# Reworking a nanobody against the helices of an ATP-cone domain

The target is the ATP-cone domain-containing protein from Candidatus Jorgensenbacteria.

Target sequence: MAHLVIKRDGTQEPFDVGKIRHAIEAAAMEAKLSGERVAELVRDVSAVALECAGGRDEISTTELRDAILKELDVVEPFAAEAWRQHDRARRSWV

Starting nanobody, numbered sequentially along the chain: DVQLQASGGGSVQAGGSLRLSCVASQNISSFIFMGWYRQVPGSQRERVALILRSGTLYAGSVEGRFTISRDNAKNSIYLQMNNLKPEDSAVYYCRAYDGNDYWGQGTQVTVSS

Predicted starting complex, target first:
Amino acid sequence: MAHLVIKRDGTQEPFDVGKIRHAIEAAAMEAKLSGERVAELVRDVSAVALECAGGRDEISTTELRDAILKELDVVEPFAAEAWRQHDRARRSWV
Amino acid sequence: DVQLQASGGGSVQAGGSLRLSCVASQNISSFIFMGWYRQVPGSQRERVALILRSGTLYAGSVEGRFTISRDNAKNSIYLQMNNLKPEDSAVYYCRAYDGNDYWGQGTQVTVSS
């Protein structure tokens, strides 16, 4: 499991699954999904993100975001689009 | 009640190949991911390869040598292991995740120099 996240400016912070879950939740809510669907996406996509971070000491925020978006594009494209809209507005959840 | 049956392990010389199979008792298209993990005595299980709805992932130590694949019609995943090294020796486990974790019994791979 990665212990550190490498941010875009090169600084490091501890890996925090809570931030990942919050970001997925926010994207799913912005896409106006039902509460049940939001909970499913948070559980399932965060599990994918955790596995992507596994087996390594560190992972970049870019790499982590790309893995999450790849999975969302397949399972819930509206949430992926909501996330990308936040990126274009220079507001990053991760 | 998901059951996973892993097979295909064995003994080979370094540089050899093996193909692992994992058969699930139900339709595998419903899983969030499936994959292969390995464990040597005294160590934690480590991820070897994962197959997601969005693609595949490999441990750095096996990338380029191992290939995970899926056959939905046979409810199976596979791990093609080429150019095997002694450090690949381990018990290999199949995993499936659908919100709950399911693990197979494991299959031993032994690579001799």

The structures described here, and the direction of every change in binding, were computed; no measurement has confirmed them.

## The CDR3 tyrosine beside A47

The first mutant carried a single substitution in CDR3, Y97D. In the starting design, Y97 laid its aromatic ring against the target's A47, a small residue on a helix. Predicted binding was greatly reduced, and the starting design remained the working design. No reliable placement emerged for the mutant, so the contacts of D97 cannot be described. A likely reason is that aspartate, short and charged, cannot replace the broad aromatic surface that tyrosine offered to A47.

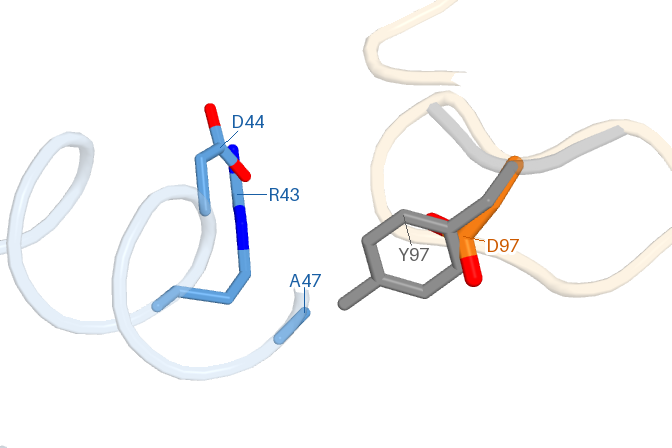
Close-up of Y97D laid onto the earlier design's pose, with the old side chain in gray, the new one in orange and the target's R43, D44 and A47 in blue. Dashes in these pictures mark polar contacts in a single prediction; the text counts only contacts that most of the models share.

## The CDR2 stretch over V48 and E51

Next came L52I, in CDR2. L52 rested on the target's V48, a hydrophobic contact on the same helical face as A47. This substitution was predicted to improve binding, and I52 was carried forward into the working design. I52 still sat against V48, while two neighbors gained contacts: the binder's R53 now packed against V74 and V75 of the target, and its L57 reached E51. Leucine and isoleucine are equally greasy and equal in size, so the benefit probably came from side-chain shape, with the branch closer to the backbone apparently suiting the surrounding loop better.

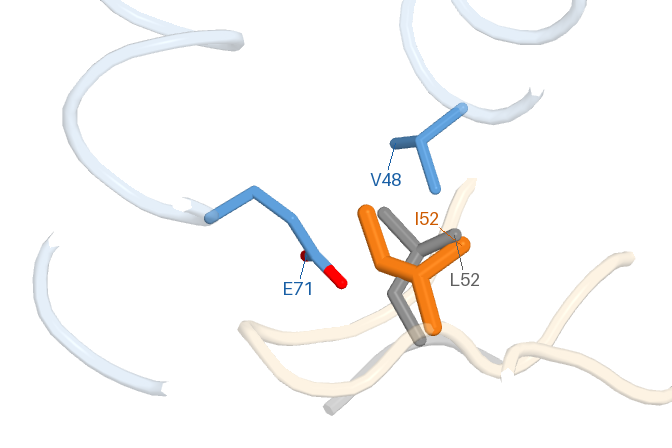
Close-up of L52I, with the target's V48 and E71.

The following mutant changed another CDR2 leucine, L50A. L50 had packed against the target's E51, placing a bulky hydrophobic side chain beside a charged one. The model again predicted better binding, and A50 joined I52 in the working design. A50 itself kept no lasting contact with the target. The inference is that leucine was a poor match for the acidic E51, and that trimming it to a small methyl group cost little and relieved an awkward neighbor.

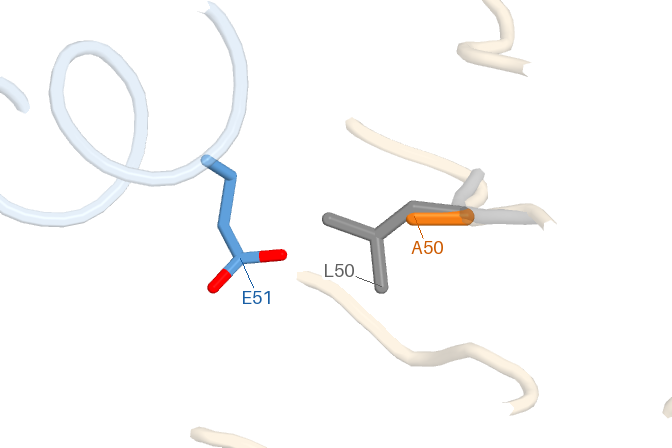
Close-up of L50A, with the target's E51.

Y58L altered a residue near the end of CDR2. Y58 had no lasting contact with the target in the working design. Predicted binding was essentially unchanged, so the substitution was not kept. L58 made no lasting contact either, which fits the result: at a position that does not meet the target, exchanging an aromatic side chain for an aliphatic one should matter little to the interface.

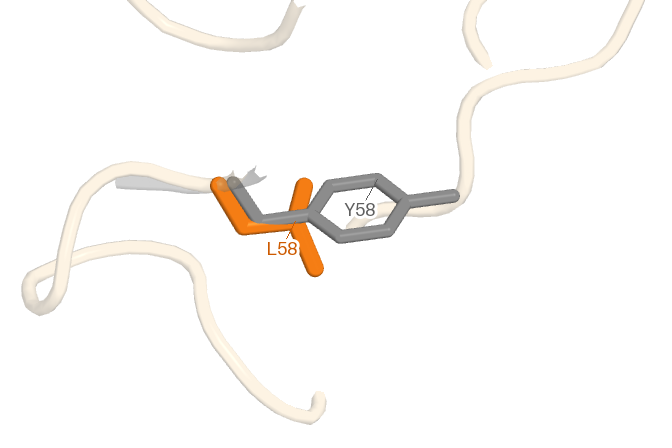
Close-up of Y58L, where no target residue is close enough to be drawn.

## CDR3 and CDR1 against the A47–E51 helix

Y97 was then replaced by a hydrophobic residue, in the mutant Y97L. The tyrosine still packed against the target's A47. The substitution was predicted to diminish binding severely, and Y97 stayed in the working design. Once more there was no dependable placement from which to read new contacts. Because leucine carries no charge, charge alone cannot explain the losses at this position; what leucine and aspartate both lack is tyrosine's aromatic ring with its polar hydroxyl.

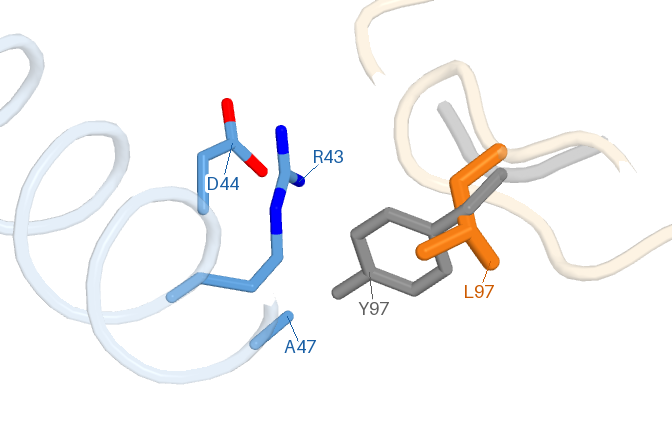
Close-up of Y97L laid onto the earlier design's pose, with the target's R43, D44 and A47.

A triple mutant combined F33Y in CDR1, S54D in CDR2 and R95A in CDR3. F33 packed against the target's A47 and E51. S54 touched K70 and E71 and hydrogen-bonded to E71 through both its backbone and its side chain. R95 formed a salt bridge with E51. Together the three substitutions were predicted to destabilize the complex strongly, and none was kept. The mutant's position on the target could not be settled. Losing the positive partner of E51 and adding a negative charge near E71 both look unfavorable, but the combination does not show how much each substitution contributed.

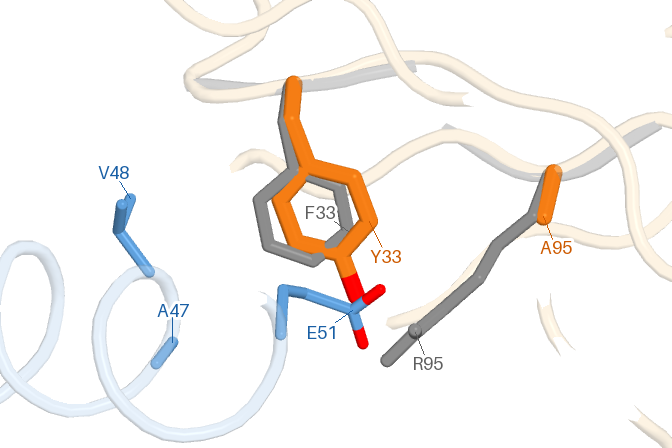
Close-up of F33Y and R95A laid onto the earlier design's pose, with the target's A47, V48 and E51.

## The CDR2 tip near E71

Three neighboring CDR2 residues changed together in the next mutant: I52L, R53K and S54K. In the working design I52 lay on the target's V48, R53 gave a backbone hydrogen bond to E71 and packed against E71 and V75, and S54 made its contacts with K70 and E71. Predicted binding fell sharply, and the working design stood. The nanobody was modelled in a different position, where L52 touched A47 and V48, K53 had no lasting contact, and K54 paired with the target's E40 while lying close to the like-charged R43. That repulsion may have hurt, though the shifted pose and the three simultaneous changes prevent a firm assignment.

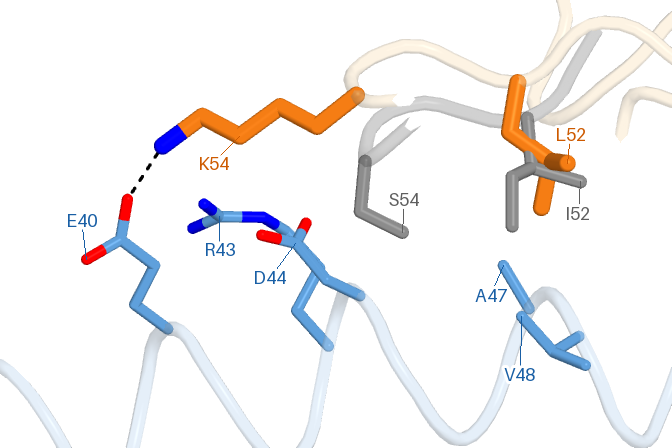
Close-up of I52L and S54K, with the old binder laid onto the new pose and the target's E40, R43, D44, A47 and V48.

Another triple mutant joined R53K and L57K in CDR2 to R95V in CDR3. R53 made the E71 and V75 contacts just described, L57 packed against the target's E51 and C52, and R95 held its salt bridge with E51. The combination was predicted to weaken binding greatly and was set aside. No trustworthy arrangement was found for the new side chains. Valine cannot form a salt bridge with E51, which may be part of the reason, but the effects of the two lysines remain tangled up with it.

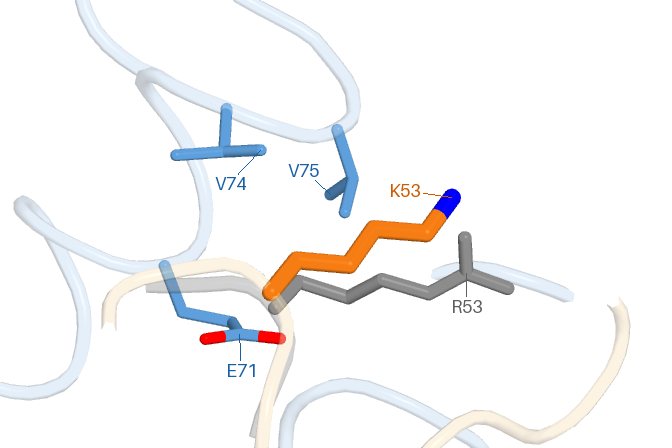
Close-up of R53K laid onto the earlier design's pose, with the target's E71, V74 and V75.

I52L was next tried alone, restoring the original leucine in the working design that now also held A50. I52 packed against the target's V48. Predicted binding was reduced, plainly but less drastically than in the preceding mutants, and I52 was retained. L52 only grazed V48, C52 and E71. The binder's R47 gained a salt bridge with E51, but R53 lost its backbone hydrogen bond to E71 and its packing against E71 and V75. As before, the shape of the side chain at position 52 seems to affect how well its neighbor R53 settles.

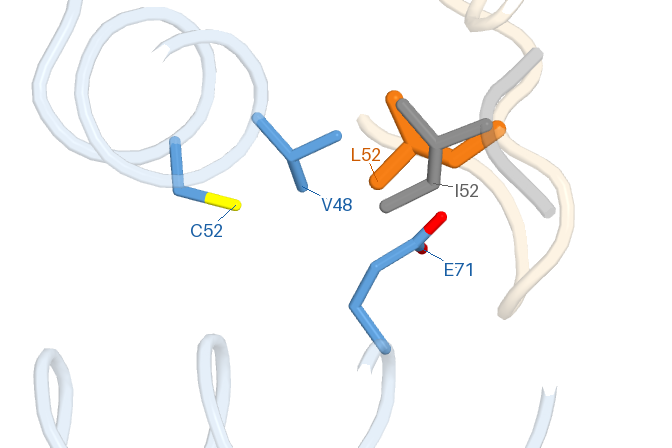
Close-up of I52L, with the target's V48, C52 and E71.

R53N isolated the neighboring position. R53 joined its backbone to the target's E71 by a hydrogen bond and packed against E71 and V75. The substitution was predicted to cause a large loss of binding, so arginine stayed. The contacts of N53 could not be determined with any assurance. Asparagine is shorter and neutral, so it probably cannot offer the acidic E71 the reach and positive charge that arginine does.

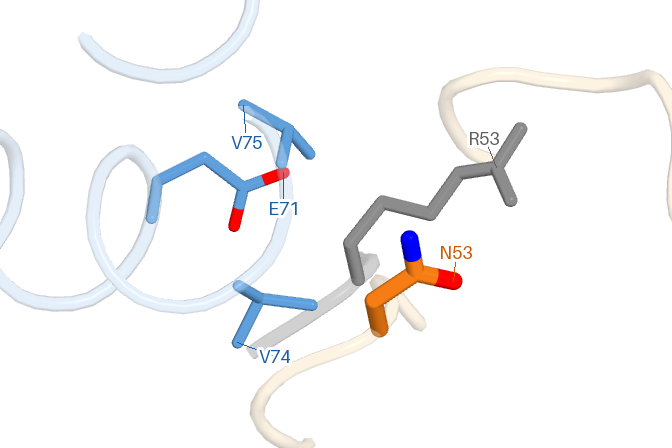
Close-up of R53N laid onto the earlier design's pose, with the target's E71, V74 and V75.

## CDR3, CDR1 and the arginine near E71

In CDR3, R95N replaced the arginine whose salt bridge engaged the target's E51. The complex was predicted to be strongly destabilized, and R95 remained in place. The mutant had no well-defined pose, leaving the surroundings of N95 unknown. The simplest inference is that neutral asparagine cannot balance the negative charge of E51.

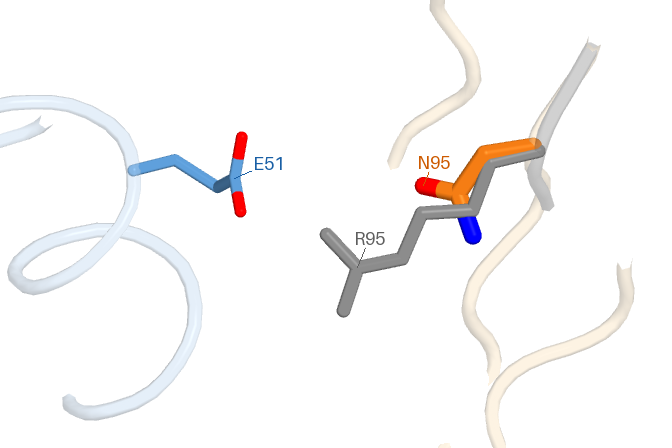
Close-up of R95N laid onto the earlier design's pose, with the target's E51.

The next mutant combined I32T and F33Y in CDR1 with D98E in CDR3. I32 packed against the target's D44, F33 against A47 and E51, and D98 made only slight contact with R43. Predicted binding dropped by a wide margin, and the working design was unchanged. Its placement was too uncertain to yield contacts. I32T and F33Y both make the CDR1 surface more polar, which may have weakened its packing, but nothing here separates their effects from each other or from that of D98E.

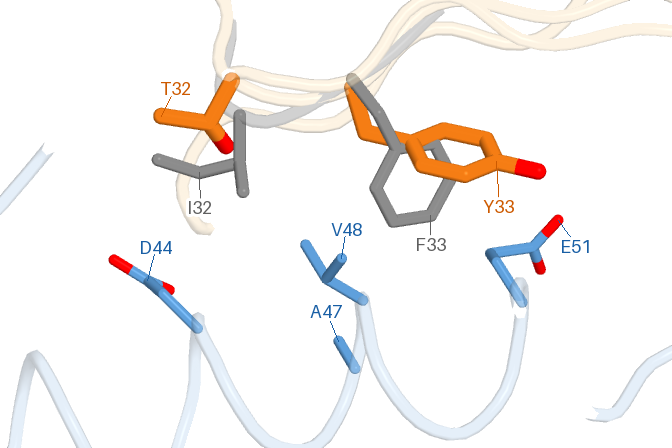
Close-up of I32T and F33Y laid onto the earlier design's pose, with the target's D44, A47, V48 and E51.

R53D put an acidic residue where R53 had met the target's E71 and V75. It was predicted to diminish binding greatly, and the arginine was kept. As with R53N, no convincing pose was available. Aspartate removes the positive charge and also brings a negative one toward E71, so repulsion is a reasonable explanation.

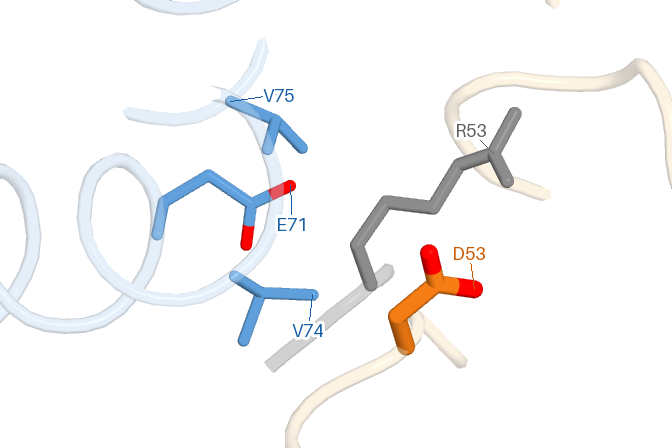
Close-up of R53D laid onto the earlier design's pose, with the target's E71, V74 and V75.

## Position 54 and the rest of CDR2

S54G removed the serine side chain that, with its backbone, had engaged the target's K70 and E71. Predicted binding was about the same, and S54 was kept. G54 merely brushed K70, and R53 lost its backbone hydrogen bond to E71 and its packing against V75. In exchange, the binder's F33 reached V48, R47 packed against the target's G54, and A50 touched E51. These gains may have offset the losses, which suggests that the serine contacts were dispensable.

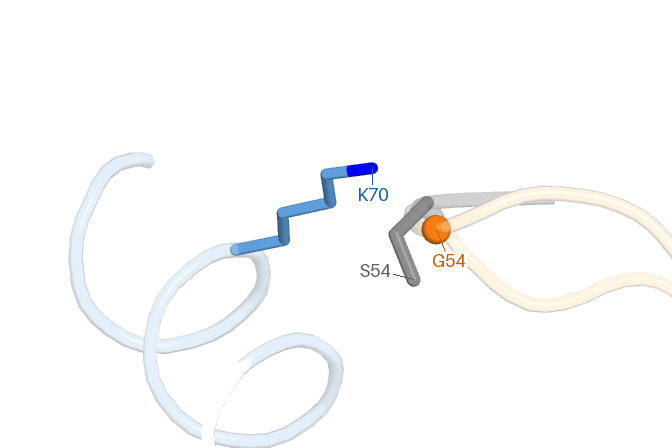
Close-up of S54G, with the old binder laid onto the new pose and the target's K70.

The same serine then became glutamate, in the mutant S54E. S54 still had its contacts with the target's K70 and E71. This time the prediction was a large loss of binding, and the substitution was not adopted. The placement of E54 was unreliable. Although K70 might have attracted a negative charge, E71 lies beside it, and repulsion from that residue is the more likely influence.

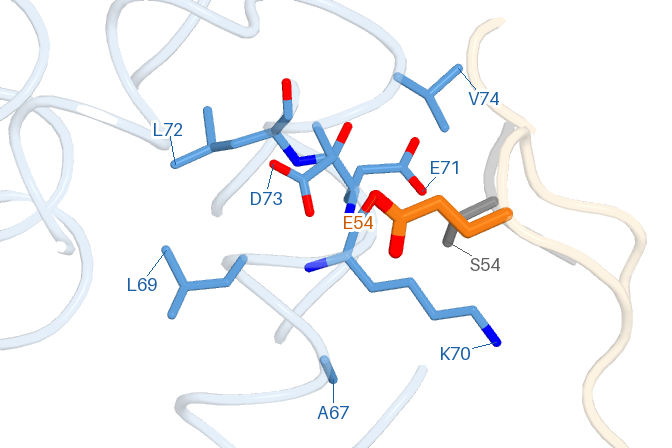
Close-up of S54E laid onto the earlier design's pose, with the target's A67, L69, K70, E71, L72, D73 and V74.

With I52G, the isoleucine resting on the target's V48 lost its side chain altogether. The complex was predicted to be much less stable, and I52 stayed. The nanobody took up a different position, in which G52 made only a glancing contact with the target's F78. Glycine has no side chain to pack against V48, and that missing hydrophobic contact probably helped to unseat the original arrangement.

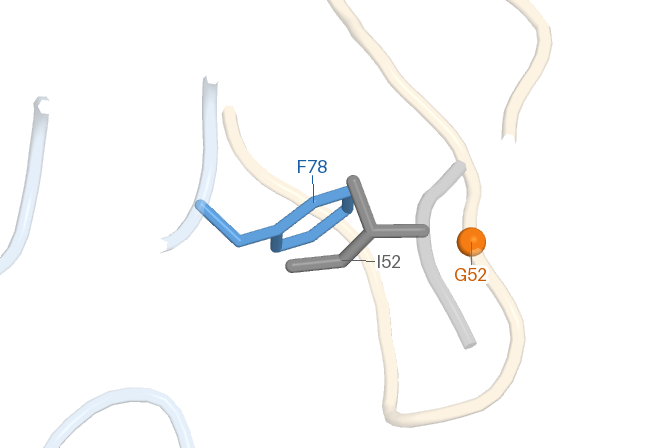
Close-up of I52G, with the old binder laid onto the new pose and the target's F78.

A further mutant combined F33N in CDR1, L57I in CDR2 and Y97D in CDR3. F33 packed against the target's A47 and E51, L57 against E51 and C52, and Y97 against A47. Predicted binding was again far lower, and all three original residues were retained. No secure pose was obtained. Y97D alone had been enough for a large predicted loss in the starting design, so it could account for this result; the contributions of F33N and L57I stay unknown.

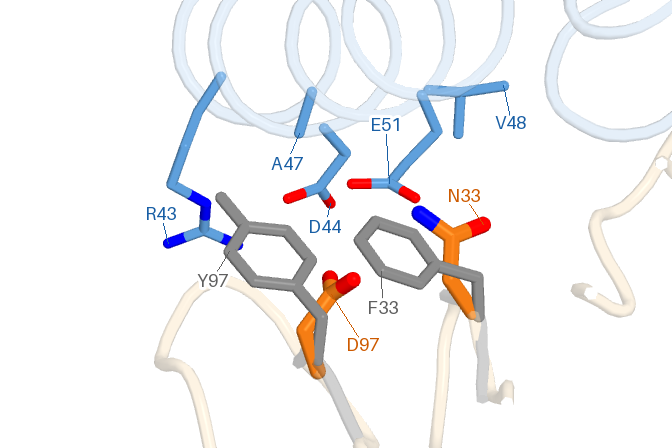
Close-up of F33N and Y97D laid onto the earlier design's pose, with the target's R43, D44, A47, V48 and E51.

Three CDR2 substitutions came together in the mutant S54M, T56P and L57V. S54 had bonded to the target's E71 and touched K70, T56 had no lasting contact, and L57 lay against E51 and C52. The combination was predicted to boost binding, and all three substitutions entered the working design. M54 packed against the target's D66 and A67, P56 still made no lasting contact, and V57 kept C52 but not E51. Elsewhere the gains and losses matched those seen with S54G, which had not changed predicted binding. The new contacts of M54, a long hydrophobic side chain suited to A67, are therefore a plausible source of the benefit, but T56P and L57V were never tested apart from it.

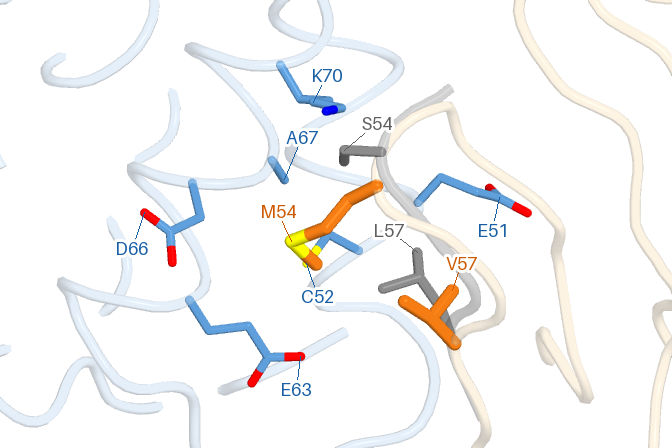
Close-up of S54M and L57V, with the old binder laid onto the new pose and the target's E51, C52, E63, D66, A67 and K70.

## The assembled interface

That mutant was the best of the run. It carried L50A, L52I, S54M, T56P and L57V, and its predicted binding was far better than that of the starting design.

Final nanobody: DVQLQASGGGSVQAGGSLRLSCVASQNISSFIFMGWYRQVPGSQRERVAAIIRMGPVYAGSVEGRFTISRDNAKNSIYLQMNNLKPEDSAVYYCRAYDGNDYWGQGTQVTVSS

In its modelled complex, R95 and R53 formed salt bridges with the target's E51 and E71, respectively. Y97 packed against A47 and hydrogen-bonded to D44, F33 covered A47, V48 and E51, and I52 lay across V48, E51 and C52. At the edge of CDR2, the backbone of G60 hydrogen-bonded to the backbone of the target's G55.

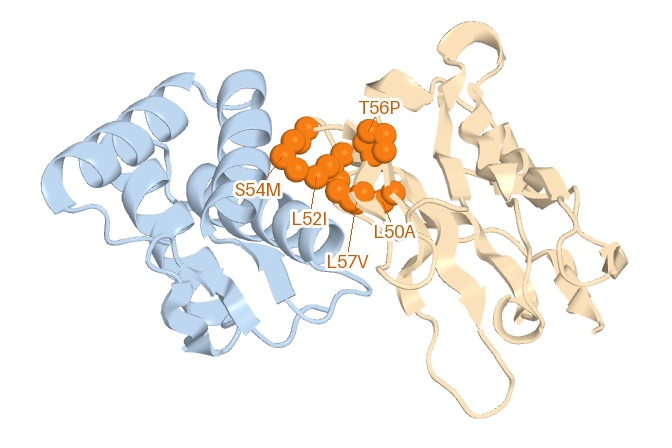
The whole final complex, with the target in pale blue, the binder in pale orange and the side chains that differ from the start as orange spheres.

## What this target wants from a binder

The site offers small and hydrophobic helical residues, A47, V48, A67 and V74, interspersed with acidic ones, D44, E51 and E71. The predictions favor a binder that answers both features.

Arginine is favored at positions 95 and 53, opposite E51 and E71. Asparagine at either position, or aspartate at 53, brought a large predicted loss. Lysine at 53 appeared only alongside other substitutions, so its own effect is unresolved.

Position 97 favors tyrosine: neither a charged nor an aliphatic replacement sufficed. Position 52 favors isoleucine, with leucine predicted to be worse and glycine much worse. At position 50, small alanine was preferred to leucine beside E51.

Position 54 is more permissive. Glycine was tolerated and glutamate was not, while methionine belonged to a favorable combination whose credit cannot be divided. Position 58, away from the target, accepted leucine without a predicted change. I32 and F33 are best kept for now, since their replacements failed only in combinations.

Above all, the predictions advise against placing acidic side chains at positions 53, 54 and 97, and against giving up the arginines that face E51 and E71.